# Shaping a minibinder for a Bradyrhizobium DUF1285 domain-containing protein

Target, the DUF1285 domain-containing protein: MQAARPSDLALSPLRLLAGRDLRSFAGLAHPTSLDDVAAVFDLDRSWHGQGALGSARHRTDWFNAAAAGFARGARVWANDGTVVLIDATDVVLVEPLPSLLDALGEPETRLNSFQGTFEVEANEYVYAQRGLTLYVNRAVDTTLRIAAFAPGSLERYQRDLRLDLQMKRLPPSRGPSGDRLP

Starting binder: LPDGELMLSPQDLSDLMTPEDRKLYEKFKKIFDNSGSREIQKEAFKEMDKLMDKTVERLERERNQ

Modelled complex:
Amino acid sequence: MQAARPSDLALSPLRLLAGRDLRSFAGLAHPTSLDDVAAVFDLDRSWHGQGALGSARHRTDWFNAAAAGFARGARVWANDGTVVLIDATDVVLVEPLPSLLDALGEPETRLNSFQGTFEVEANEYVYAQRGLTLYVNRAVDTTLRIAAFAPGSLERYQRDLRLDLQMKRLPPSRGPSGDRLP
Amino acid sequence: LPDGELMLSPQDLSDLMTPEDRKLYEKFKKIFDNSGSREIQKEAFKEMDKLMDKTVERLERERNQ
Repeated sequence: MQAARPSDLALSPLRLLAGRDLRSFAGLAHPTSLDDVAAVFDLDRSWHGQGALGSARHRTDWFNAAAAGFARGARVWANDGTVVLIDATDVVLVEPLPSLLDALGEPETRLNSFQGTFEVEANEYVYAQRGLTLYVNRAVDTTLRIAAFAPGSLERYQRDLRLDLQMKRLPPSRGPSGDRLP
Repeated sequence: LPDGELMLSPQDLSDLMTPEDRKLYEKFKKIFDNSGSREIQKEAFKEMDKLMDKTVERLERERNQ
């Protein structure tokens, strides 16, 4: 493979994310490539989907990635091989949520991420300058989802990166290769 | 639609609903948007969610035929 070698600048944030220790996480490097992700996660380049990010509804490809402690894997959202966001549910973080929040401090804002019967309250803790969003349930102090991205303004997060958790998944027709079964 | 996995927003799904289902969806959406009652909003959302799931199931069947 003659692809560009991963850089140390891109790998350090990815290693923190893959290690599930977010106390020091300060966002993905810009740029971060799919090759950089593949150096840290078990990235499946043959399996992808598309979705819309942010209020601007940017159509963005995503890919599955795996690592220890990511029980359902991670989604790696990329445009032309450049990663814009990585998100995951059911990640076993190194720190319990209260300890993590003590380390991170107050979020820049807390947004409502409505999910059917989920309580409509400020459950989306946004640390845009750290390139991090935590989706939390404070009643039981758990983290339901994380999202990691390059640091930037809160306005950029909302316009370009914010997940729409009301989205529904349409499974692939024949798997990642595009092969069709009779 | 592309062959890969898709994440479809409520607007995407509403556009892909049958005319009958879209009409019903818009009725519940109006109730959800205008109600001051959490219980009424929750019930309206359940109906909207059912219609979105119905649409996903139909699309899945169609792409796997």

All structures and binding effects described here were computed, and none was measured in an experiment.

## The binder's loop, strand and first helix

The first mutant carried E5N, in a loop near the binder's N-terminus. E5 had no assignable contacts, because the starting design could not be placed reliably on the target. Predicted affinity rose, and the mutant became the parent, the design on which further changes were made. N5 formed a backbone hydrogen bond with target Q50, hydrogen-bonded to target R169, and lay against R169 and P172. A short, neutral amide probably fitted here better than the longer, charged glutamate.

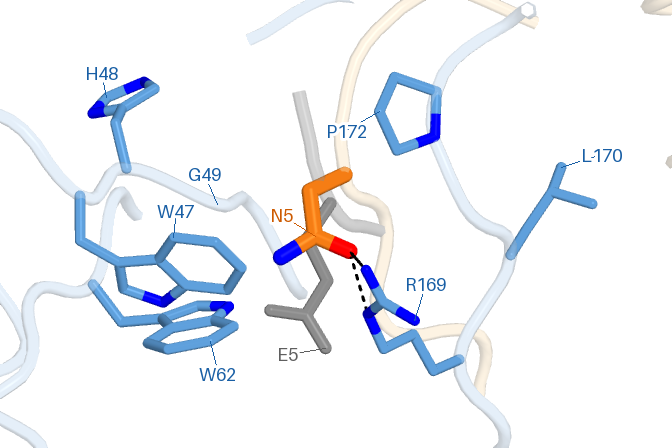
E5N near target W62, R169 and P172, with the old side chain gray, the new one orange and target residues blue. Dashes in these pictures mark polar contacts in a single prediction; the description keeps to bonds found in a majority of the models.

M7F and D12N came together. In the binder's strand, M7 had paired its backbone with target Q50 and touched target W62, M167 and R169; in the first helix, D12 had formed a salt bridge with target R57. Computed binding went down sharply. No dependable complex emerged, and either the rigid ring or the lost charge could have been responsible.

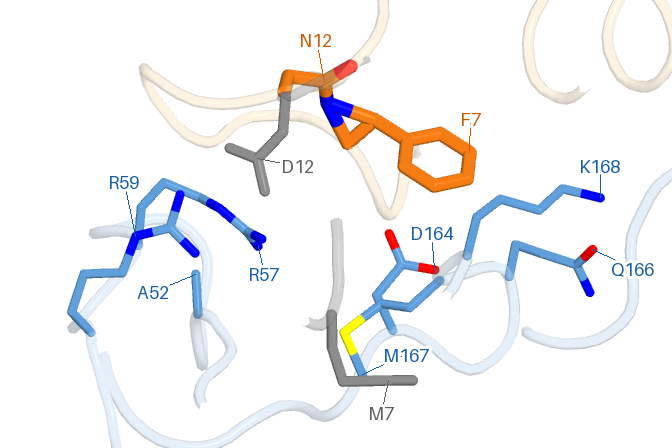
M7F and D12N overlaid on the parent's pose, near target R57, R59 and M167.

D12S alone replaced the aspartate that paired with target R57. This mutant came out far behind in the prediction, with no settled position on the target. Serine, like asparagine, is neutral, which suggested that position 12 needed its negative charge.

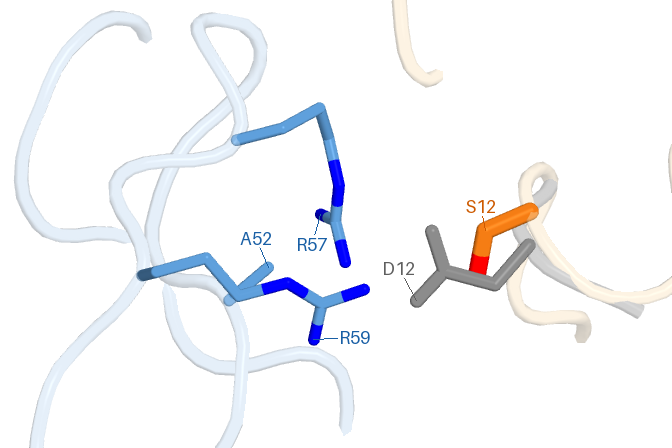
D12S overlaid on the parent's pose, near target A52, R57 and R59.

N5P changed the loop residue that met target Q50, R169 and P172. It was predicted to be severely damaging, and the binding mode became uncertain. Proline lacks a backbone NH and restricts the chain's shape, so it may have disrupted the pairing with Q50.

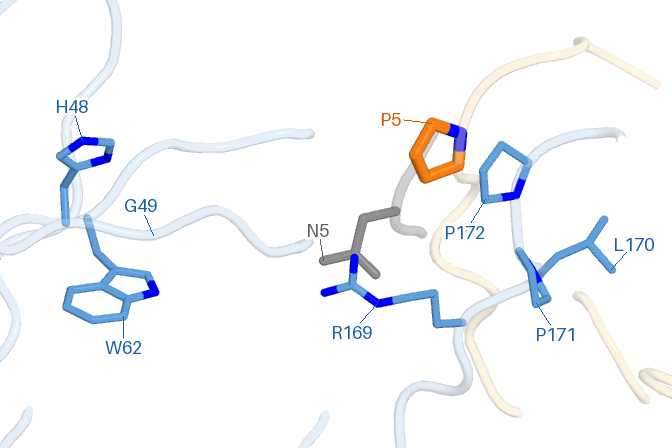
N5P near target H48, W62 and R169.

## The third helix and the loop-to-strand segment

R38Y and D49S altered the binder's third helix, where R38 had made a salt bridge with target E121 and D49 with target K168. The pair was predicted to be tolerated, with essentially no change, and the parent was kept. Y38 rested on target F114 and E119, and S49 hydrogen-bonded to K168. Binder F32 and F45 also reached target F114, while F45 left target Q115 and G116. The new contacts may have offset the lost salt bridges.

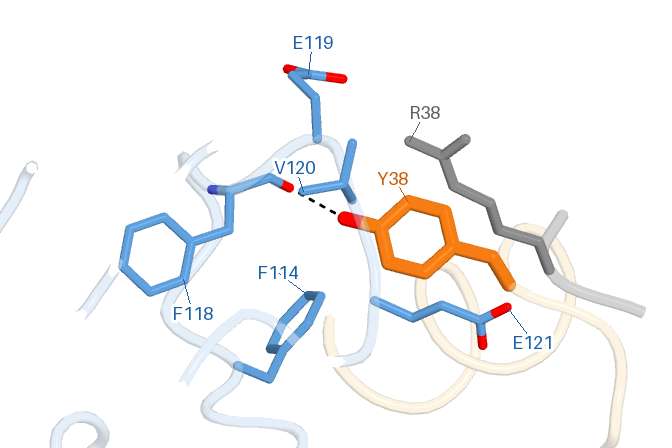
R38Y near target F114, E119 and E121.

N5R put a long, positive side chain where asparagine had hydrogen-bonded to target R169. Predicted affinity fell steeply, and the binder could no longer be positioned with confidence. Crowding and repulsion from R169 were both plausible causes.

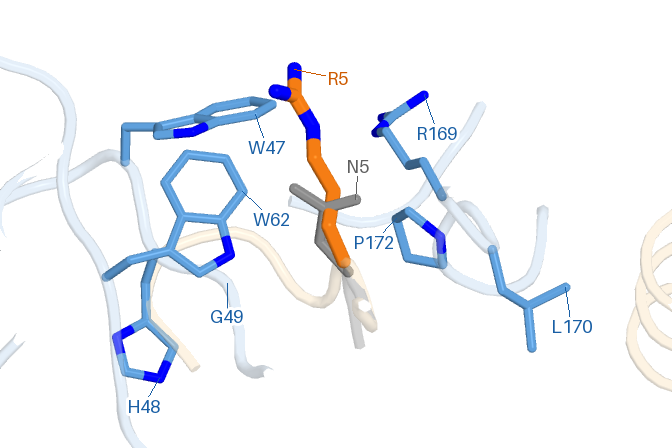
N5R overlaid on the parent's pose, near target W62, R169 and P172.

The next mutant combined M7P, at the residue paired with target Q50, and L13T, at a leucine resting on target K168. It was computed to be highly unfavorable and gave no trustworthy complex. Proline probably disturbed the strand pairing, although the smaller, more polar threonine could also have contributed.

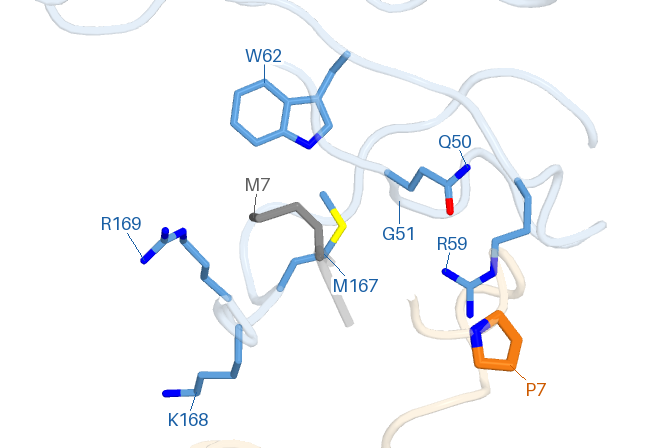
M7P overlaid on the parent's pose, near target Q50, W62 and M167.

M7L was made together with Q41K. M7 had lain against target W62, M167 and R169, whereas Q41, in the third helix, had no lasting target contact. Computed binding went up greatly, and both changes entered the parent. L7 kept the methionine's contacts and added target W77, while K41 still had no consistent partner. Elsewhere, binder F32 gained target F114 and binder F45 lost target Q115. A better fit of branched leucine in this hydrophobic patch was the likeliest explanation, though neither change was tested alone.

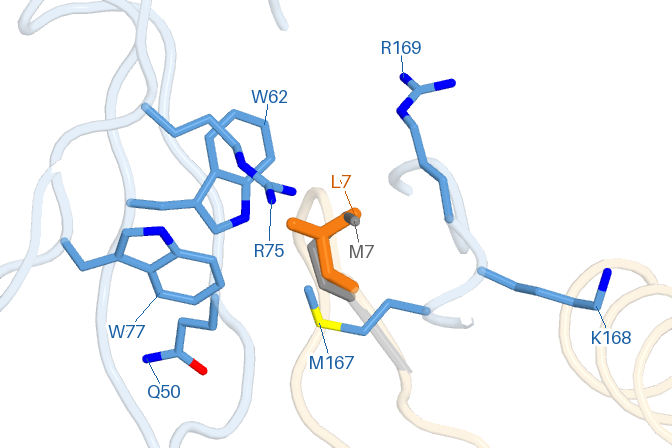
M7L near target W62, W77, M167 and R169.

L8I and F32I followed. L8 had paired its backbone with target K168 and leaned on target L170, and F32, in the second helix, had touched target F114. The mutant finished far behind in the prediction, with its placement unresolved. Isoleucine branches closer to the backbone than leucine and may have fitted poorly at position 8, but losing the ring at 32 was another possible cause.

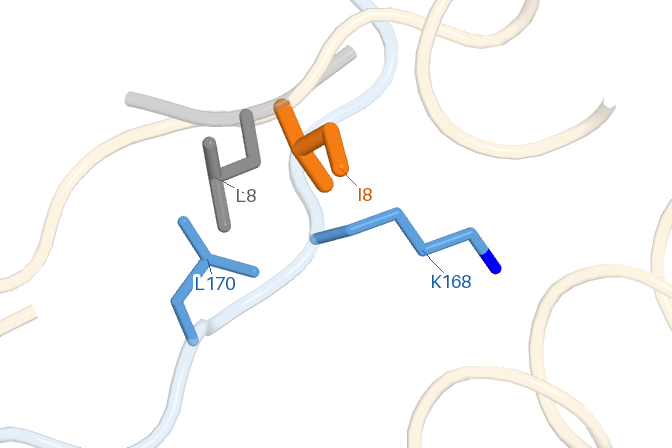
L8I near target K168 and L170.

## The flanks of the strand

G4I and D12E changed a loop glycine that only grazed target L170, P171 and P172, and the aspartate paired with target R57. Predicted affinity rose, making this mutant the parent. I4 lay against target Q50, and E12 formed its salt bridge with target R59 instead. Binder D3 also gained contact with target S173, and binder F45 with target T117. The benefit could have come from added packing at position 4, from a longer reach at 12 with the charge preserved, or from both.

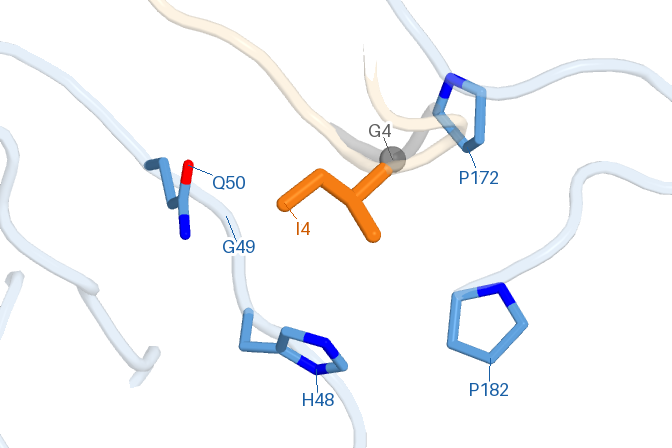
G4I near target H48, Q50 and P172.

L13Y and M52T replaced residues in the first and third helices that both rested on target K168. The combination was predicted to be very damaging, and no reliable arrangement was found. Lysine's hydrocarbon stem can pack against aliphatic side chains, a fit that bulky tyrosine or short threonine may have spoiled.

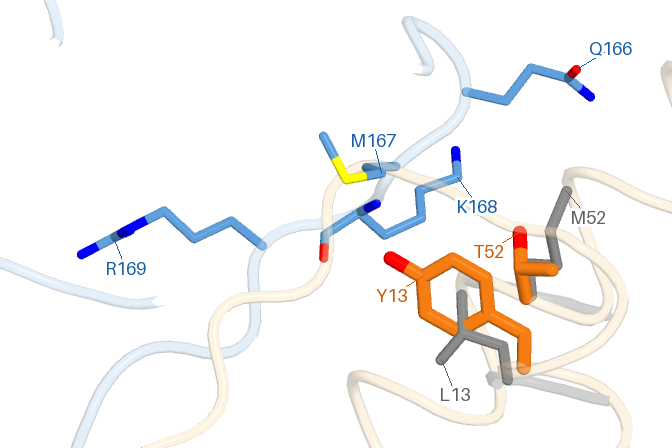
L13Y and M52T overlaid on the parent's pose, near target Q166 and K168.

L7F came with E60R. L7 had sat among target W62, W77, M167 and R169, and E60, in the third helix, had touched target P171. Computed binding went down. F7 kept the backbone bond to target Q50 but lost W77, while R60 hydrogen-bonded to the backbone of target P182. Binder N5 gained target W47, and binder N64 lost its bond to target R174. The patch apparently could hold a ring, perhaps less well than leucine, but E60R could also have caused the decline.

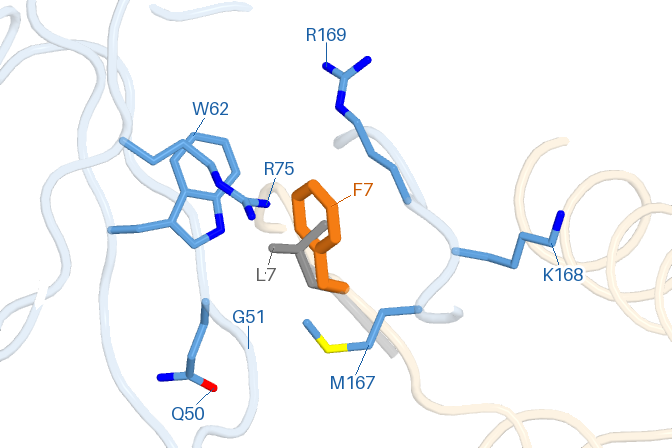
L7F near target Q50, W62 and M167.

## Around target L170

L8A and L59F altered binder leucines that met target L170 from the strand and the third helix. Predicted affinity fell a long way, leaving no well-defined complex. Shrinking one side chain and enlarging the other may have upset the packing around L170.

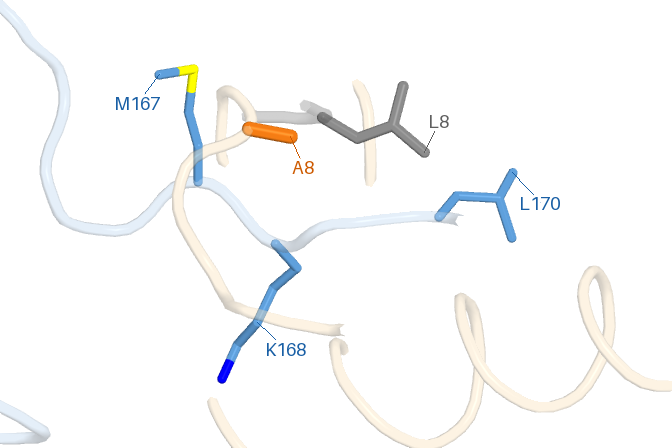
L8A overlaid on the parent's pose, near target K168 and L170.

L8R changed only the strand leucine beside target K168 and L170. It was computed to be strongly unfavorable, and the binder's position became doubtful. A positive charge was probably ill suited to a hydrophobic contact next to a target lysine.

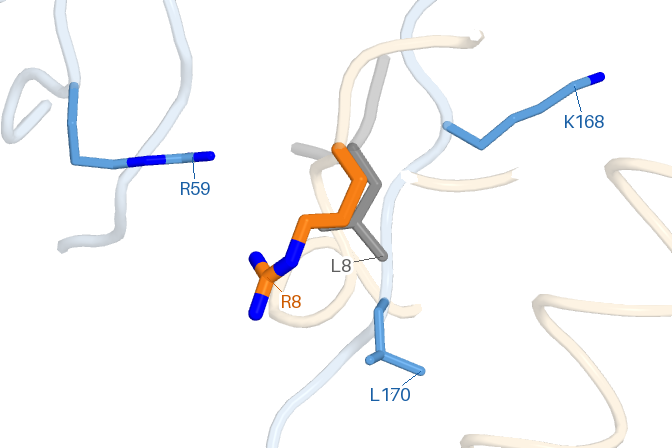
L8R overlaid on the parent's pose, near target R59, K168 and L170.

## Along the binder's N-terminal segment

I4Y and P10F introduced aromatic rings where I4 had touched target Q50 and P10, in the first helix, target Q166. The mutant came out far behind in the prediction. Both contacts nevertheless survived, and F10 added target K168. Binder E12 gained a salt bridge with target R57 and binder F32 reached target F118, while binder N5 lost target W62. These contacts did not readily explain so large a drop.

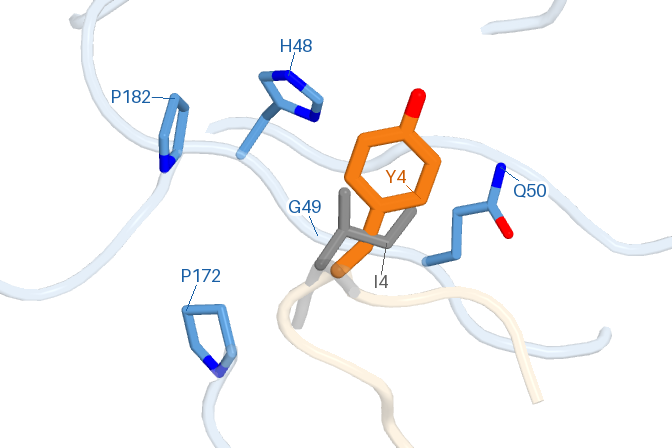
I4Y near target H48, Q50 and P172.

D3L was paired with F32M. The loop residue D3 had hydrogen-bonded to the backbone and side chain of target S173, whereas F32 only brushed target F114 in this parent. Computed binding went down steeply. L3 lay on target P172 without those hydrogen bonds, and M32 made no persistent contact. Binder I4 gained target H48, but binder F45 and R63 lost their packing against target T117 and S173, respectively. Losing the polar anchor at position 3 was a likely cause, though it was not isolated.

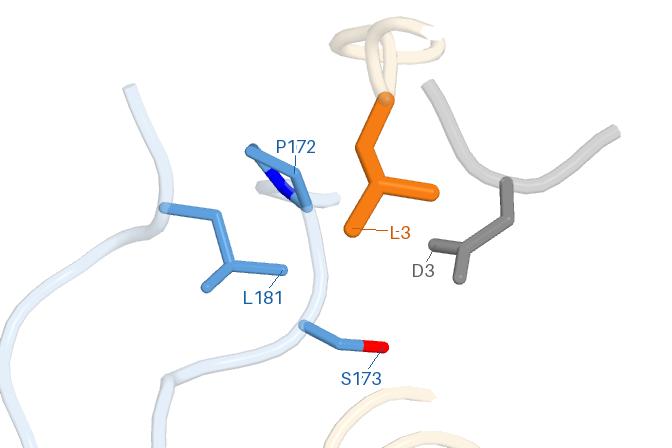
D3L near target P172, S173 and L181, with the parent overlaid on the mutant's pose.

N5Q and L8A lengthened the amide that hydrogen-bonded to target H48 and R169 and trimmed the leucine on target L170. Together they were predicted to be highly damaging. Q5 made backbone bonds with target H48 and Q50 but lost the hydrogen bond to R169, and binder D3 let go of target S173. A8 still paired with target K168 and touched L170. Backbone pairing thus seemed insufficient, with a shifted loop or reduced hydrophobic surface possibly to blame.

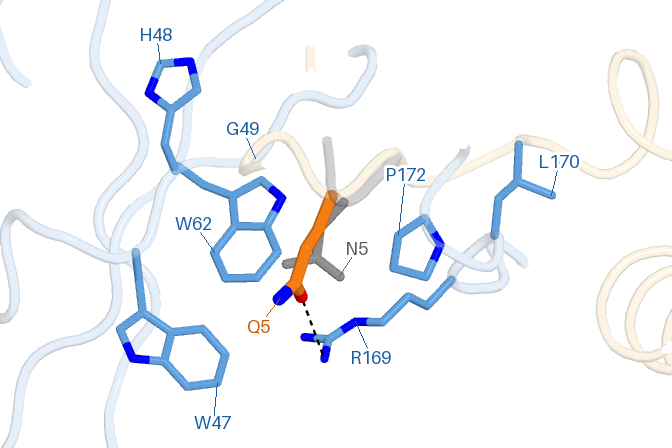
N5Q near target W47, H48, W62 and R169.

L7K and L8D placed charges on the strand, where L7 had met the patch around target W62 and W77, and L8 had met target L170. Predicted affinity fell drastically, and no credible placement remained. Burying charges against these nonpolar surfaces was probably costly.

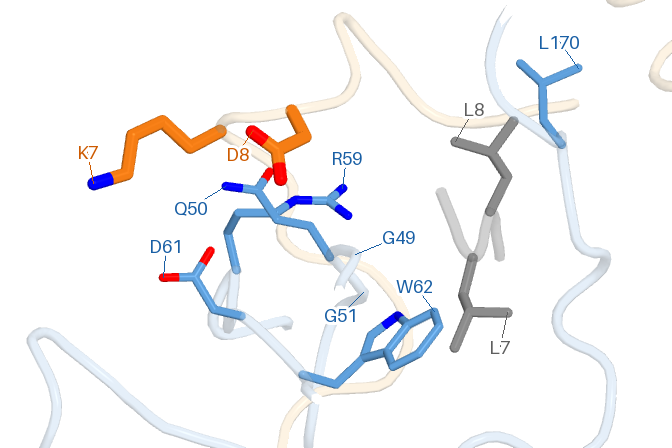
L7K and L8D overlaid on the parent's pose, near target Q50, W62 and L170.

## The interface as a whole

The best design carried G4I, E5N, M7L, D12E and Q41K. It came out far ahead of the start in the prediction, with a confidently modelled interface.

Its sequence: LPDINLLLSPQELSDLMTPEDRKLYEKFKKIFDNSGSREIKKEAFKEMDKLMDKTVERLERERNQ

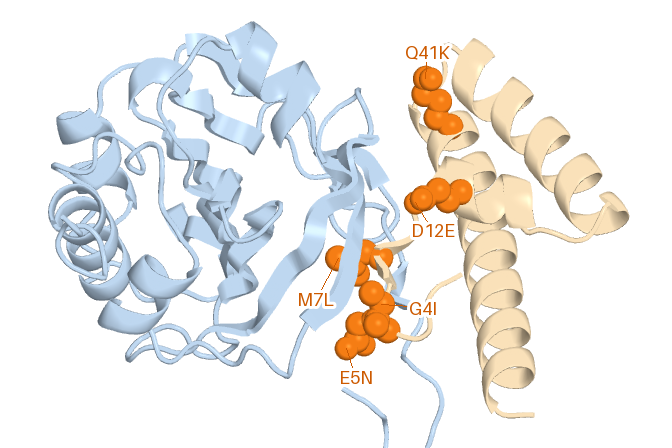
The final complex, with the target pale blue, the binder pale orange and side chains that differ from the start as orange spheres.

The predictions favored a short binder strand, L6 to L8, whose backbone paired with target L170, Q50 and K168. Leucine did best at position 7, against target W62 and W77, and at position 8, against target L170. In the preceding loop, the preferred residues were asparagine at 5 and, less certainly, aspartate at 3 and isoleucine at 4. Position 12 appeared to need an acid facing target R57 or R59.

The helices supplied the surrounding contacts. Binder L13, M52 and V56 offered nonpolar surface to target K168, while binder D49 and D53 met its charge. Binder L59 and R63 covered target L170, and binder F45 lay on target F114. Positions 38 and 49 tolerated a joint substitution.

The predictions disfavored proline or longer side chains at binder position 5, neutral residues at 12, and mutants with proline or charge in the strand. No mutant with an added aromatic ring came out ahead, so the computed preference was for closely fitting aliphatic groups and well-placed polar contacts over extra bulk.